# Nanobody mutations against a single-stranded DNA-binding protein from Leuconostoc

Target, the Leuconostoc single-stranded DNA-binding protein: MNQVQLIGRLTRDVDLRYTQSGKAVATFTLAIDRPFRRDGDERVADFIPVVMWGKTAENITALTLKGHRIAIIGSLQSRSYVDKNDTKHYVIEVNGNEFELLENKKTTPQNETELGLTEDNLPY

Starting nanobody binder, numbered sequentially along the chain: QVQLQESGGGLVQAGGSLRLSCAVSGIDDDDYGNYWYRQAPGKQRELVAIIKVNGRTIYADSAKGRFTISRDNTKNTVYLQMDNLKPEDTAVYYCNASSRYDDYWGQGTQVTVSS

In silico complex, binder last:
Amino acid sequence: MNQVQLIGRLTRDVDLRYTQSGKAVATFTLAIDRPFRRDGDERVADFIPVVMWGKTAENITALTLKGHRIAIIGSLQSRSYVDKNDTKHYVIEVNGNEFELLENKKTTPQNETELGLTEDNLPY
Amino acid sequence: QVQLQESGGGLVQAGGSLRLSCAVSGIDDDDYGNYWYRQAPGKQRELVAIIKVNGRTIYADSAKGRFTISRDNTKNTVYLQMDNLKPEDTAVYYCNASSRYDDYWGQGTQVTVSS
């Protein structure tokens, strides 16, 4: 069984690309605060890379902004690549199947202004 | 009831321009992405453009530099300005409003570019 459920904030806008075959791929990183902090401890976050494919990748790109709190349902994947110096790297990332925006969005620009959220004002 | 209605398609000479409109009704909030897709005969439907909630736009490589998506929130209308049209742009163009739960499509408007 391989299942991951995440709630965190986008560190940047989702990066949307298309493969040569035309398949959409979205990549992004979630900042996930650790729940247990002691007095005097700094706030610690885990930064989890996520990839999504197809229409869902297009949808998360269109519906979300840097700093939005989102939920992801997916699975862990490992992959490897070789960099320009012929060094092999192993990475673990989340293959996201579903997402949910956990912000209460309204239709007006005033909601963004009232909340003080812009790309420049995000917590990360 | 949600309705998406495209208009502005037609026949145009290569190098010409068209402006497509998509009137959106029955959606009460802005939790939907706004998209243009196209489908040529015998091919898969493909993305043309996205307009994000913050107004930023994303284009397929085939559309970059020639097509412009925009939105008029006072008219609940999404536009696709298509310039320097080529015969390979011939397709049925669909507007789409989608969220995690809902996926609404227009009926499509034909664009035909003659060489």
């Amino acid at each position: 069984m391989n299942q991951v459920q995440l709630i965190g904030r986008l560190t940047r806008d989702v990066d949307l690309r298309y493969t040569q075959s035309g398949k959409a791929v979205a990549t992004f990183t979630l900042a996930i605060d650790r729940p247990f902090r002691r007095d005097g401890d700094e706030r610690v976050a885990d930064f989890i890379p996520v990839v999504m494919w197809g229409k869902t990748a297009e949808n998360i790109t269109a519906l979300t902004l840097k700093g939005h709190r989102i939920a992801i349902i997916g699975s862990l994947q490992s992959r490897s690549y070789v960099d320009k110096n012929d060094t092999k790297h192993y990475v673990i990332e989340v293959n996201g199947n579903e997402f949910e925006l956990l912000e209460n969005k309204k239709t007006t620009p005033q909601n963004e202004t009232e909340l003080g959220l812009t790309e420049d004002n995000l917590p990360y | 009831q949600v309705q998406l209605q495209e208009s502005g398609g037609g026949l145009v000479q290569a190098g010409g321009s068209l402006r497509l409109s998509c009137a959106v009704s029955g959606i009460d909030d802005d939790d939907y992405g706004n998209y243009w897709y196209r489908q040529a005969p015998g091919k898969q439907r493909e993305l043309v453009a996205i307009i994000k909630v913050n107004g930023r736009t994303i284009y397929a490589d085939s559309a970059k530099g020639r097509f412009t998506i925009s939105r008029d929130n006072t008219k609940n209308t999404v536009y696709l300005q298509m310039d320097n049209l080529k015969p390979e742009d011939t397709a049925v163009y669909y507007c789409n409003a989608s969220s995690r739960y809902d996926d609404y499509w227009g009926q499509g408007t034909q664009v035909t570019v003659s060489s």

All structures and outcomes described here are computed predictions, not experimental measurements.

## Round 1: Tyr35Arg and Ser98Asn

If Tyr35Arg and Ser98Asn are made together, predicted binding to the target is poorer. The starting design, which serves as the first template, has no reliable placement on the target, and neither does this variant. An aromatic ring in CDR1 gives way to a flexible cation and a hydroxyl in CDR3 to an amide, but the loss cannot be assigned to either.

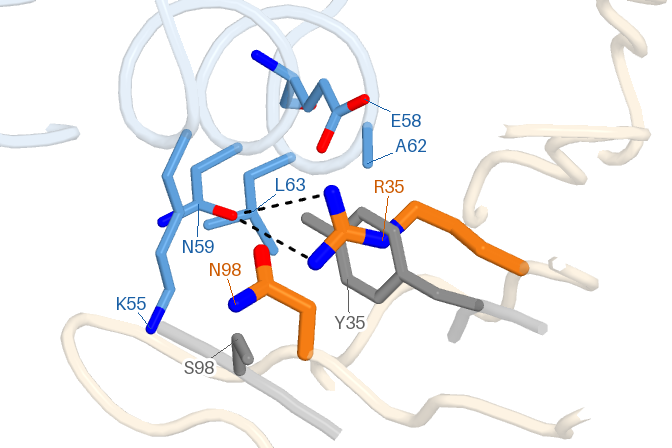
Tyr35Arg and Ser98Asn with target Lys55, Glu58, Asn59, Ala62 and Leu63; old side chains are gray, new ones orange and target residues blue. Here and below, any dashes link polar atoms that lie close in one sampled model; the text follows the consensus of the predictions, so the two can differ.

## Round 2: Asn54Val

The prediction for Asn54Val is that binding goes down. This CDR2 position trades a polar amide for a branched hydrocarbon, which may suit the loop less well. With the pose uncertain before and after, no contact explains the result, and the template stands.

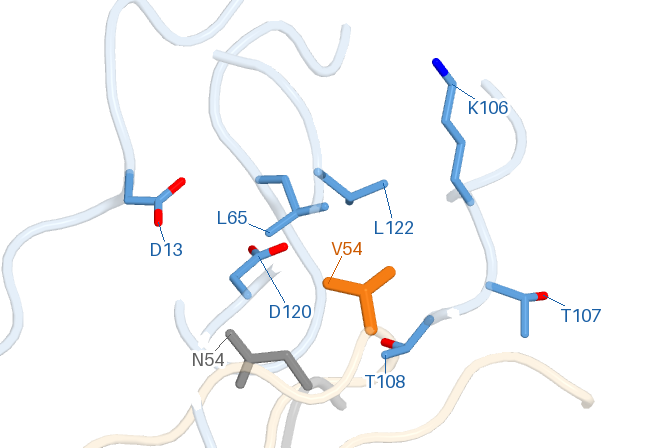
Asn54Val with nearby target residues, including Asp13, Leu65 and Lys106.

## Round 3: Lys52Arg and Arg100Leu

The variant with Lys52Arg and Arg100Leu is expected to bind about as well as the template. The first mutation preserves a positive charge in CDR2, while the second removes one from CDR3. The binding geometry stays unresolved, and neither is kept.

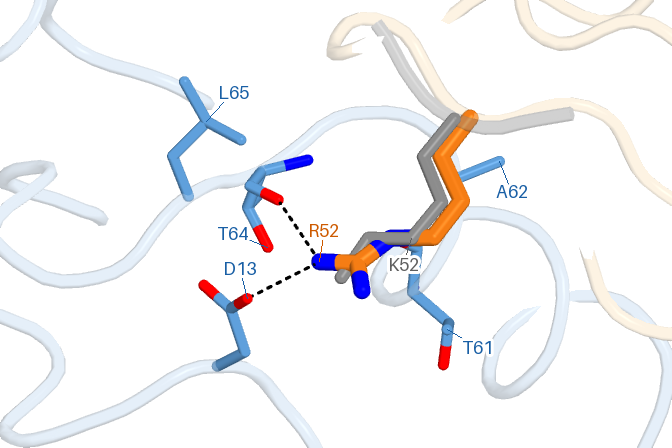
Lys52Arg with target Asp13, Thr61, Ala62, Thr64 and Leu65.

## Round 4: Asp31Leu

Here Asp31Leu holds predicted binding steady. Replacing this CDR1 carboxylate with an aliphatic side chain is not enough to define a pose, and the mutation is set aside.

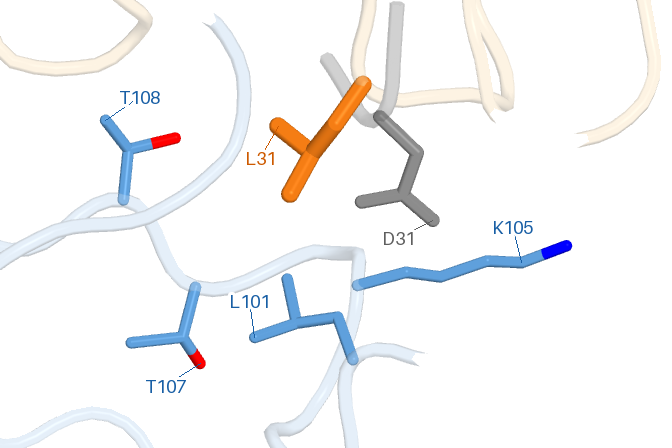
Asp31Leu with target Leu101, Lys105, Thr107 and Thr108.

## Round 5: Ser99Thr

With Ser99Thr, the complex is predicted to form about as readily as before. Threonine keeps the hydroxyl and adds a methyl group in CDR3. The binder still has no dependable position on the target, and serine stays.

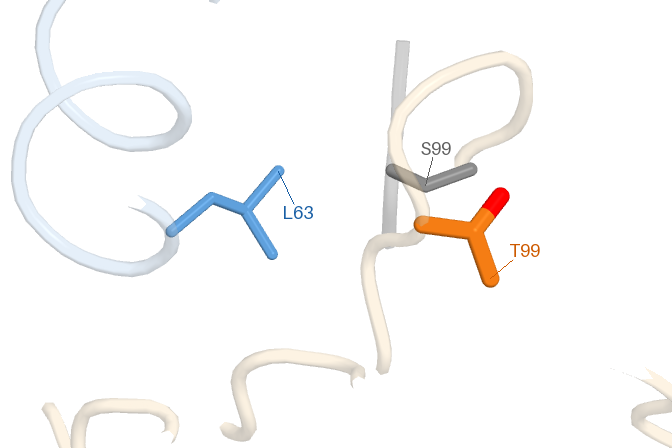
Ser99Thr with target Leu63.

## Round 6: Asp30Trp

The model indicates that Asp30Trp leaves the strength of the interaction about the same. The indole offers a broad surface in CDR1 but finds no lasting partner on the target. The starting design remains the template.

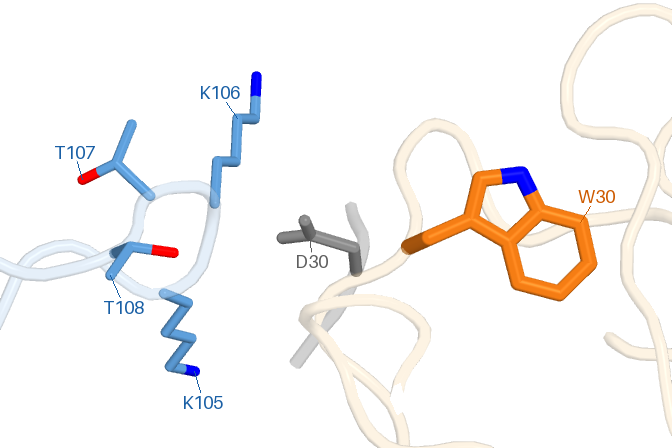
Asp30Trp with target Lys105, Lys106, Thr107 and Thr108.

## Round 7: Asp31Tyr and Ser98Ala

If Asp31Tyr and Ser98Ala are introduced, predicted binding is better. A defined pose now emerges. In CDR1, Tyr31 lies against the target's Leu63, Leu101 and Lys105 and forms a hydrogen bond to the backbone of Leu63. In CDR3, Ala98 rests against target Asn59, on the same helix as Leu63.

Tyrosine plausibly suits this site because its ring covers nonpolar side chains while it also supplies a hydrogen bond, a combination that neither aspartate nor leucine offers. The mutations arrive together, however, so neither can take sole credit. Both enter the template.

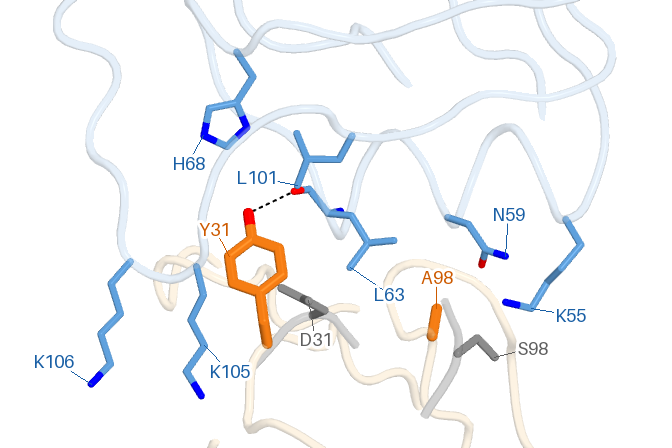
Asp31Tyr and Ser98Ala with target residues including Asn59, Leu63, Leu101 and Lys105.

## Round 8: Asn54Asp

For Asn54Asp, the computed verdict is that binding goes up. Both the old amide and the new carboxylate sit against Leu65 in a target loop. The neighboring binder residue Val53 now reaches Leu65 too, while binder Lys52 gives up a hydrogen bond to the backbone of target Thr64.

Aspartate gains no charged partner on the target, so the benefit may come from a small adjustment of CDR2. Given the earlier result with valine, a short polar side chain appears to suit the position. Asp54 is carried forward.

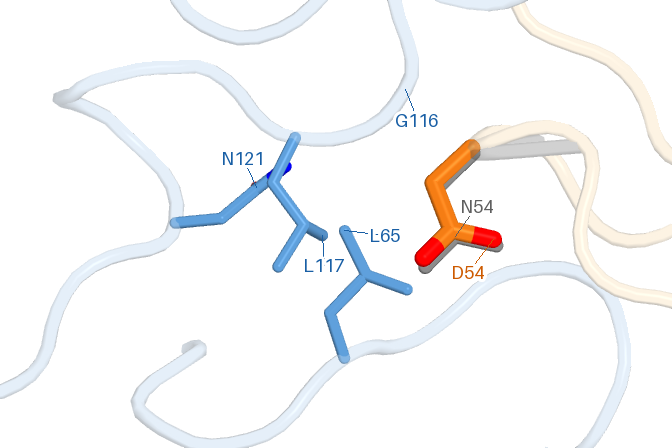
Asn54Asp, with the old binder laid onto the new pose, beside target Leu65, Gly116, Leu117 and Asn121.

## Round 9: Asn96Leu

The Asn96Leu variant is predicted to bind far less tightly than the template. Asn96, in CDR3, forms a hydrogen bond with Lys55 on the target helix, and with leucine in its place the model can no longer position the binder reliably. Leucine is similar in size but cannot accept a hydrogen bond from an ammonium group, which suggests that polarity matters here. Asn96 stays.

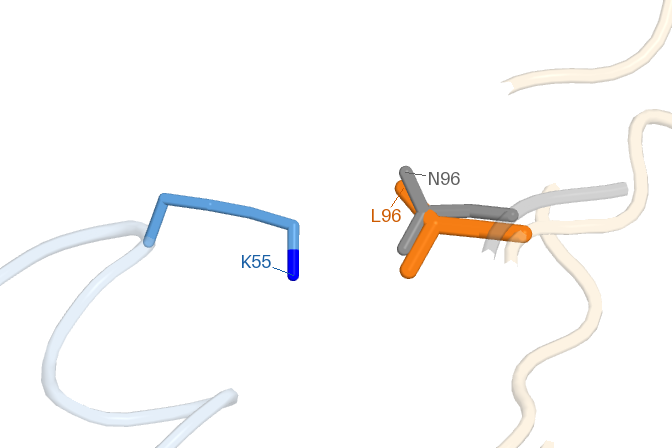
Asn96Leu with target Lys55.

## Round 10: Arg56Asn

Here Arg56Asn leaves predicted binding roughly level. Arg56 of CDR2 forms a salt bridge with Asp13 in a target loop, whereas the shorter asparagine makes no persistent contact. Binder Asp54 also ends up near the like charge of Asp13. That these changes cost so little suggests the salt bridge is dispensable, as solvent-exposed ion pairs often are. The template keeps arginine.

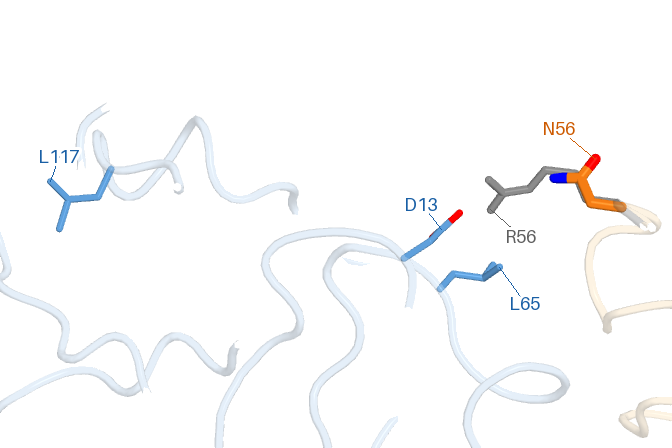
Arg56Asn with target Asp13, Leu65 and Leu117.

## Round 11: Tyr31Arg and Val53Ala

If the binder undergoes Tyr31Arg and Val53Ala, the modelled complex forms far less readily. The pose shifts. Arg31 bonds to the backbone of target Glu103, abandoning the tyrosine's hydrogen bond to Leu63 and its packing against Leu63 and Leu101. Ala53 keeps a main-chain hydrogen bond with target Ala62 but touches Lys106 in place of Leu63 and Leu65.

Elsewhere, binder Arg100 loses its bond to the backbone of target Glu103, and binder Trp105 leaves target Lys55. A new hydrogen bond from binder Tyr101 to target Glu100 does not make up the difference. Both mutations withdraw nonpolar surface from the target's leucines, a likely cause of the decline, and both are discarded.

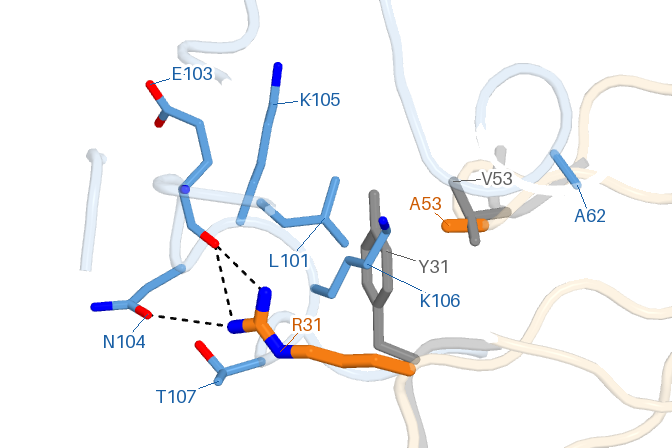
Tyr31Arg and Val53Ala with target residues including Ala62, Leu101, Glu103 and Lys106.

## Round 12: Val53Ala

According to the model, Val53Ala alone weakens the interface. The main-chain hydrogen bond with target Ala62 survives, but alanine no longer reaches Leu63 or Leu65. Binder Lys52 regains its bond to the backbone of target Thr64, and binder Asp103 settles against target Lys55, yet neither compensates.

Valine's branched side chain thus appears to provide useful hydrophobic contact, and it is retained. The loss is smaller than in the previous round, which implies that Tyr31Arg adds harm of its own.

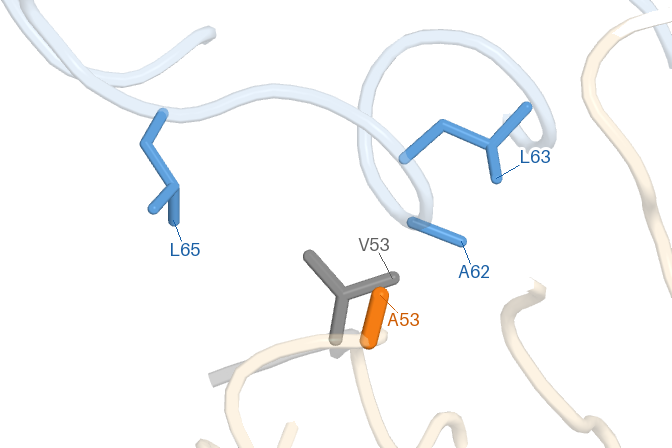
Val53Ala with target Ala62, Leu63 and Leu65.

## Round 13: Lys52Met

If Lys52Met is made, binding is likely to be poorer. In the template, Lys52 rests against target Ala62 and forms a salt bridge with Asp13. Methionine preserves the contact with Ala62 but has no charge to pair with the aspartate, and binder Val53 slips off target Leu65. Either loss could contribute, and lysine is kept.

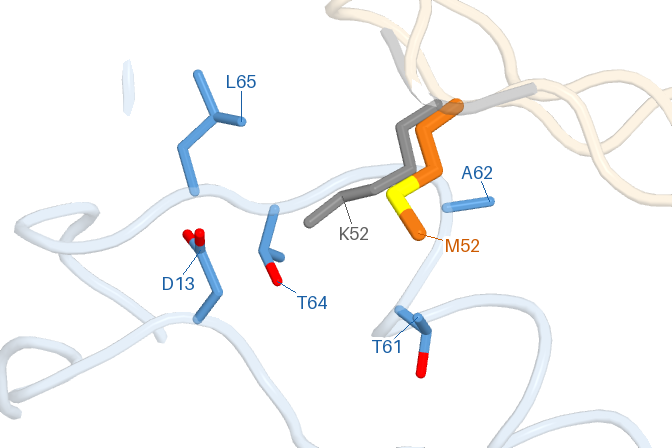
Lys52Met with target Asp13, Thr61, Ala62, Thr64 and Leu65.

## Round 14: Asp54Gln and Ser99Asp

The prediction for Asp54Gln with Ser99Asp is a fall in binding. Gln54 lies against target Leu65 as aspartate does, and residue 99 only grazes Leu63 in either form. Binder Val53 loses Leu65, while Lys52 bonds to the backbone of target Thr64, reversing the contact changes of round 8.

This fits the idea that Asp54 favors a useful CDR2 conformation, although a new charge beside Leu63 could also be responsible. Neither mutation is adopted.

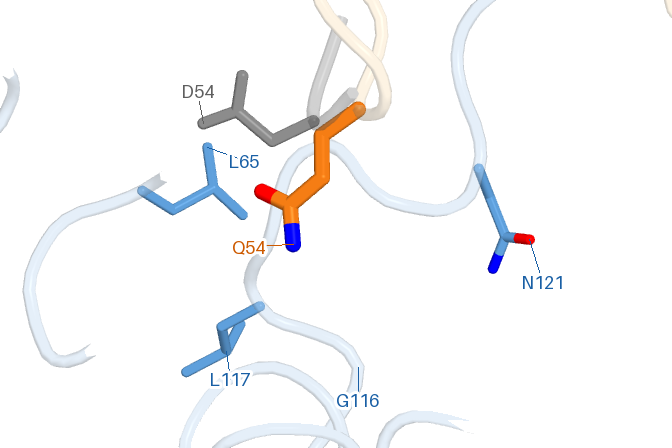
Asp54Gln with target Leu65, Gly116, Leu117 and Asn121.

## Round 15: Gly33Ala

The Gly33Ala variant is expected to bind far more tightly than the template. Glycine at this CDR1 position only brushes target Ala62 and Leu63, whereas alanine sets a methyl group against Ala62. Binder Asp103 gains a hydrogen bond to target Asn59. At the same time, binder Tyr35 loses its bond to the backbone of Asn59, and Val53 loses contact with target Leu65.

The methyl group probably fills a small gap against the helix, and replacing glycine may also stiffen the loop. The gain also shows that the contact between Val53 and Leu65 is not essential in the model. Ala33 joins the template.

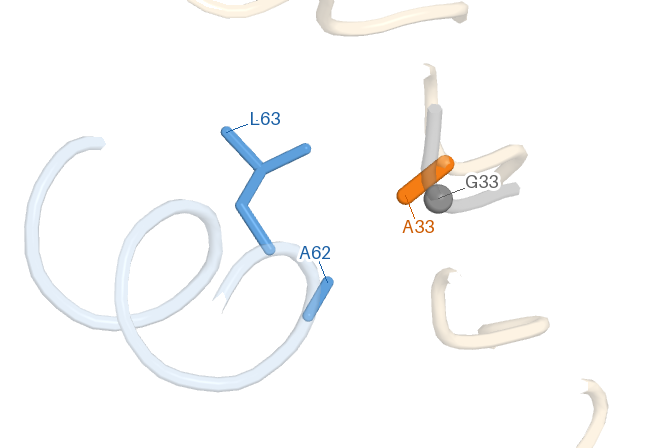
Gly33Ala with target Ala62 and Leu63.

## Round 16: Asp28Asn

Here Asp28Asn makes no appreciable difference to predicted binding. Neither residue engages the target consistently, so the charge at this CDR1 position seems to matter little. The template is unchanged.

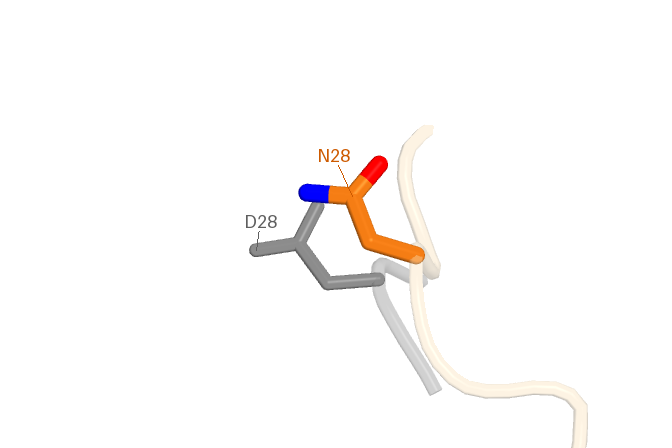
Asp28Asn, with no target residue close enough to be drawn.

## Round 17: Asp29Gln and Asp30Ser

With Asp29Gln and Asp30Ser, the complex is predicted to form less readily. Asp29 has only a glancing contact with target Lys105, which glutamine does not maintain. Ser30 gains a hydrogen bond to that lysine through its own backbone, where Asp30 has no regular partner.

The more telling change is next door: binder Tyr31 loses its hydrogen bond to target Leu63 and its packing against Leu63 and Leu101. The pair of mutations may reshape CDR1 and draw the tyrosine away. Both aspartates stay.

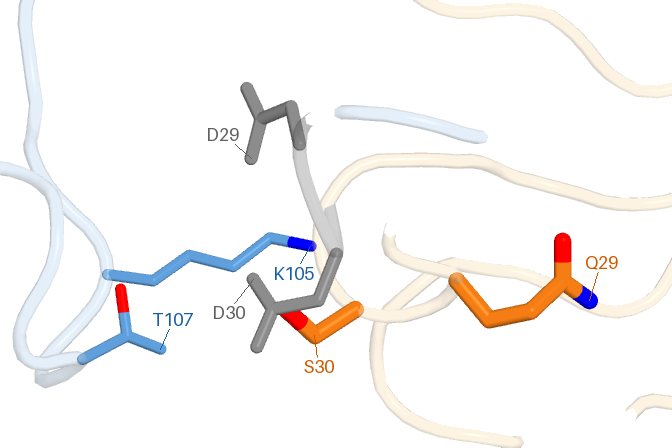
Asp29Gln and Asp30Ser with target Lys105 and Thr107.

## Round 18: Tyr35Asp and Val53Phe

The model finds that Tyr35Asp with Val53Phe greatly weakens the interface. Tyr35 spans Glu58, Asn59 and Ala62 on the target helix and forms a hydrogen bond with Asn59, while aspartate scarcely reaches Ala62. Phe53 meets target Leu65 and His68 but gives up valine's contact with Leu63 and the main-chain bond with Ala62.

Binder Ile50 gains contact with target Ala62, and Lys52 bonds to the backbone of target Thr64, without rescuing the design. Aspartate is probably too small and poorly suited to the neighborhood of Glu58, and phenylalanine may be too bulky for close backbone pairing. Their separate costs are unknown, and neither is kept.

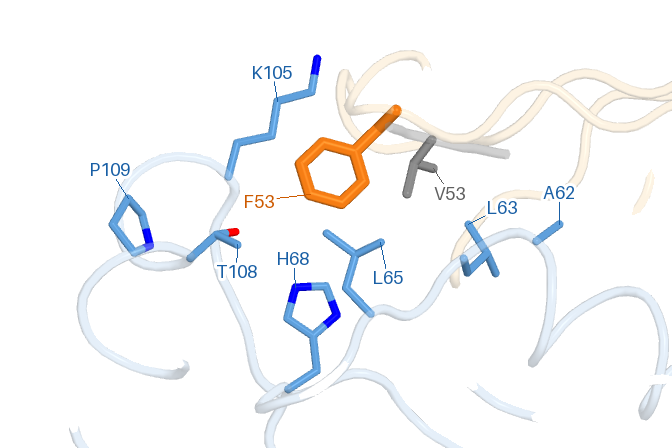
Val53Phe with target residues including Ala62, Leu63, Leu65 and His68.

## Round 19: Lys52Asn

If Lys52Asn is made, predicted binding is poorer. Both residues lie against target Ala62, and Lys52 shows no salt bridge in the current template, so the contacts do not explain the loss. Methionine and asparagine both remove the positive charge, whereas arginine is tolerated in round 3, albeit with a second mutation and an uncertain pose. A long cationic side chain may therefore be preferred, and lysine remains.

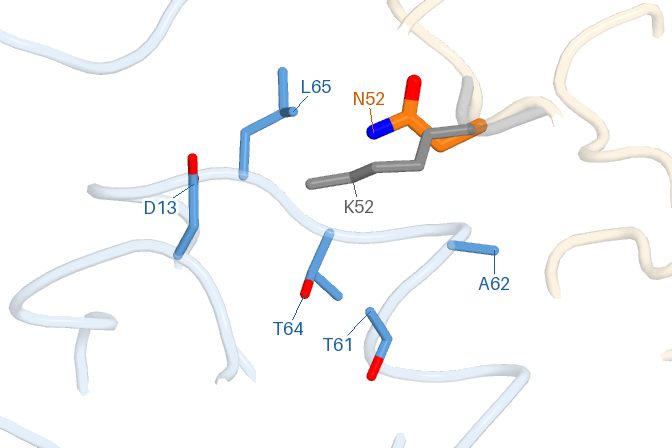
Lys52Asn with target Asp13, Thr61, Ala62, Thr64 and Leu65.

## The final design

The best design overall is the template from round 15, carrying Asp31Tyr, Gly33Ala, Asn54Asp and Ser98Ala. It is predicted to bind far better than the starting nanobody, and its interface is modelled with confidence.

Final sequence: QVQLQESGGGLVQAGGSLRLSCAVSGIDDDYYANYWYRQAPGKQRELVAIIKVDGRTIYADSAKGRFTISRDNTKNTVYLQMDNLKPEDTAVYYCNAASRYDDYWGQGTQVTVSS

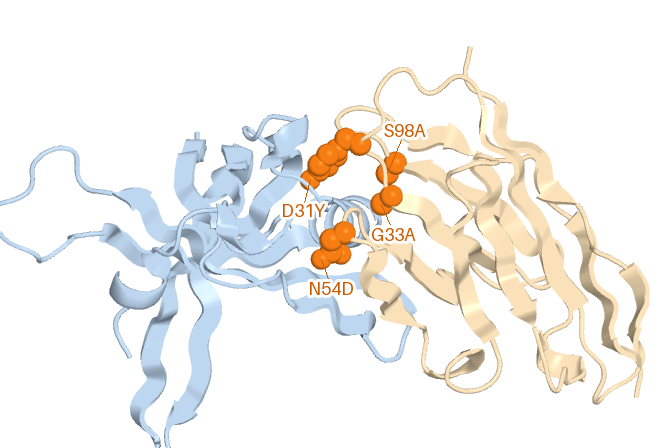
The whole final complex, with the target in pale blue, the binder in pale orange and the side chains that differ from the start as orange spheres.

## What this target wants from a binder

The predictions favor a close fit along the target's helical stretch from Lys55 to Leu63. At its nonpolar end, around Ala62 and Leu63, they favor tyrosine at binder position 31, alanine at 33 and valine at 53, whose backbone pairs with Ala62. Binder Tyr35 covers the middle of the stretch. Near target Lys55, binder position 96 appears to need a hydrogen-bond acceptor such as asparagine. In CDR2, the preferred residues are lysine at 52 and aspartate at 54.

Other modelled contacts complete the interface, though none is tested alone. From the binder's framework, Tyr37 meets target Lys55 and Glu58, Leu47 meets Tyr18, and Trp105 meets Lys55. From CDR3, Asp103 pairs with target Lys55 and Asn59, Arg100 bonds to the backbone of Leu101 and Glu103, and Tyr101 lies against Glu100.

On the binder, the predictions argue against leucine at 96, a neutral residue at 52, valine at 54 and shrinking Val53. Evidence from paired mutations also cautions against charged replacements for Tyr31 or Tyr35, a bulky ring at 53, and changes that displace Tyr31. Asp28 and Arg56 tolerate asparagine, and the largest predicted gain comes from adding a methyl group against target Ala62.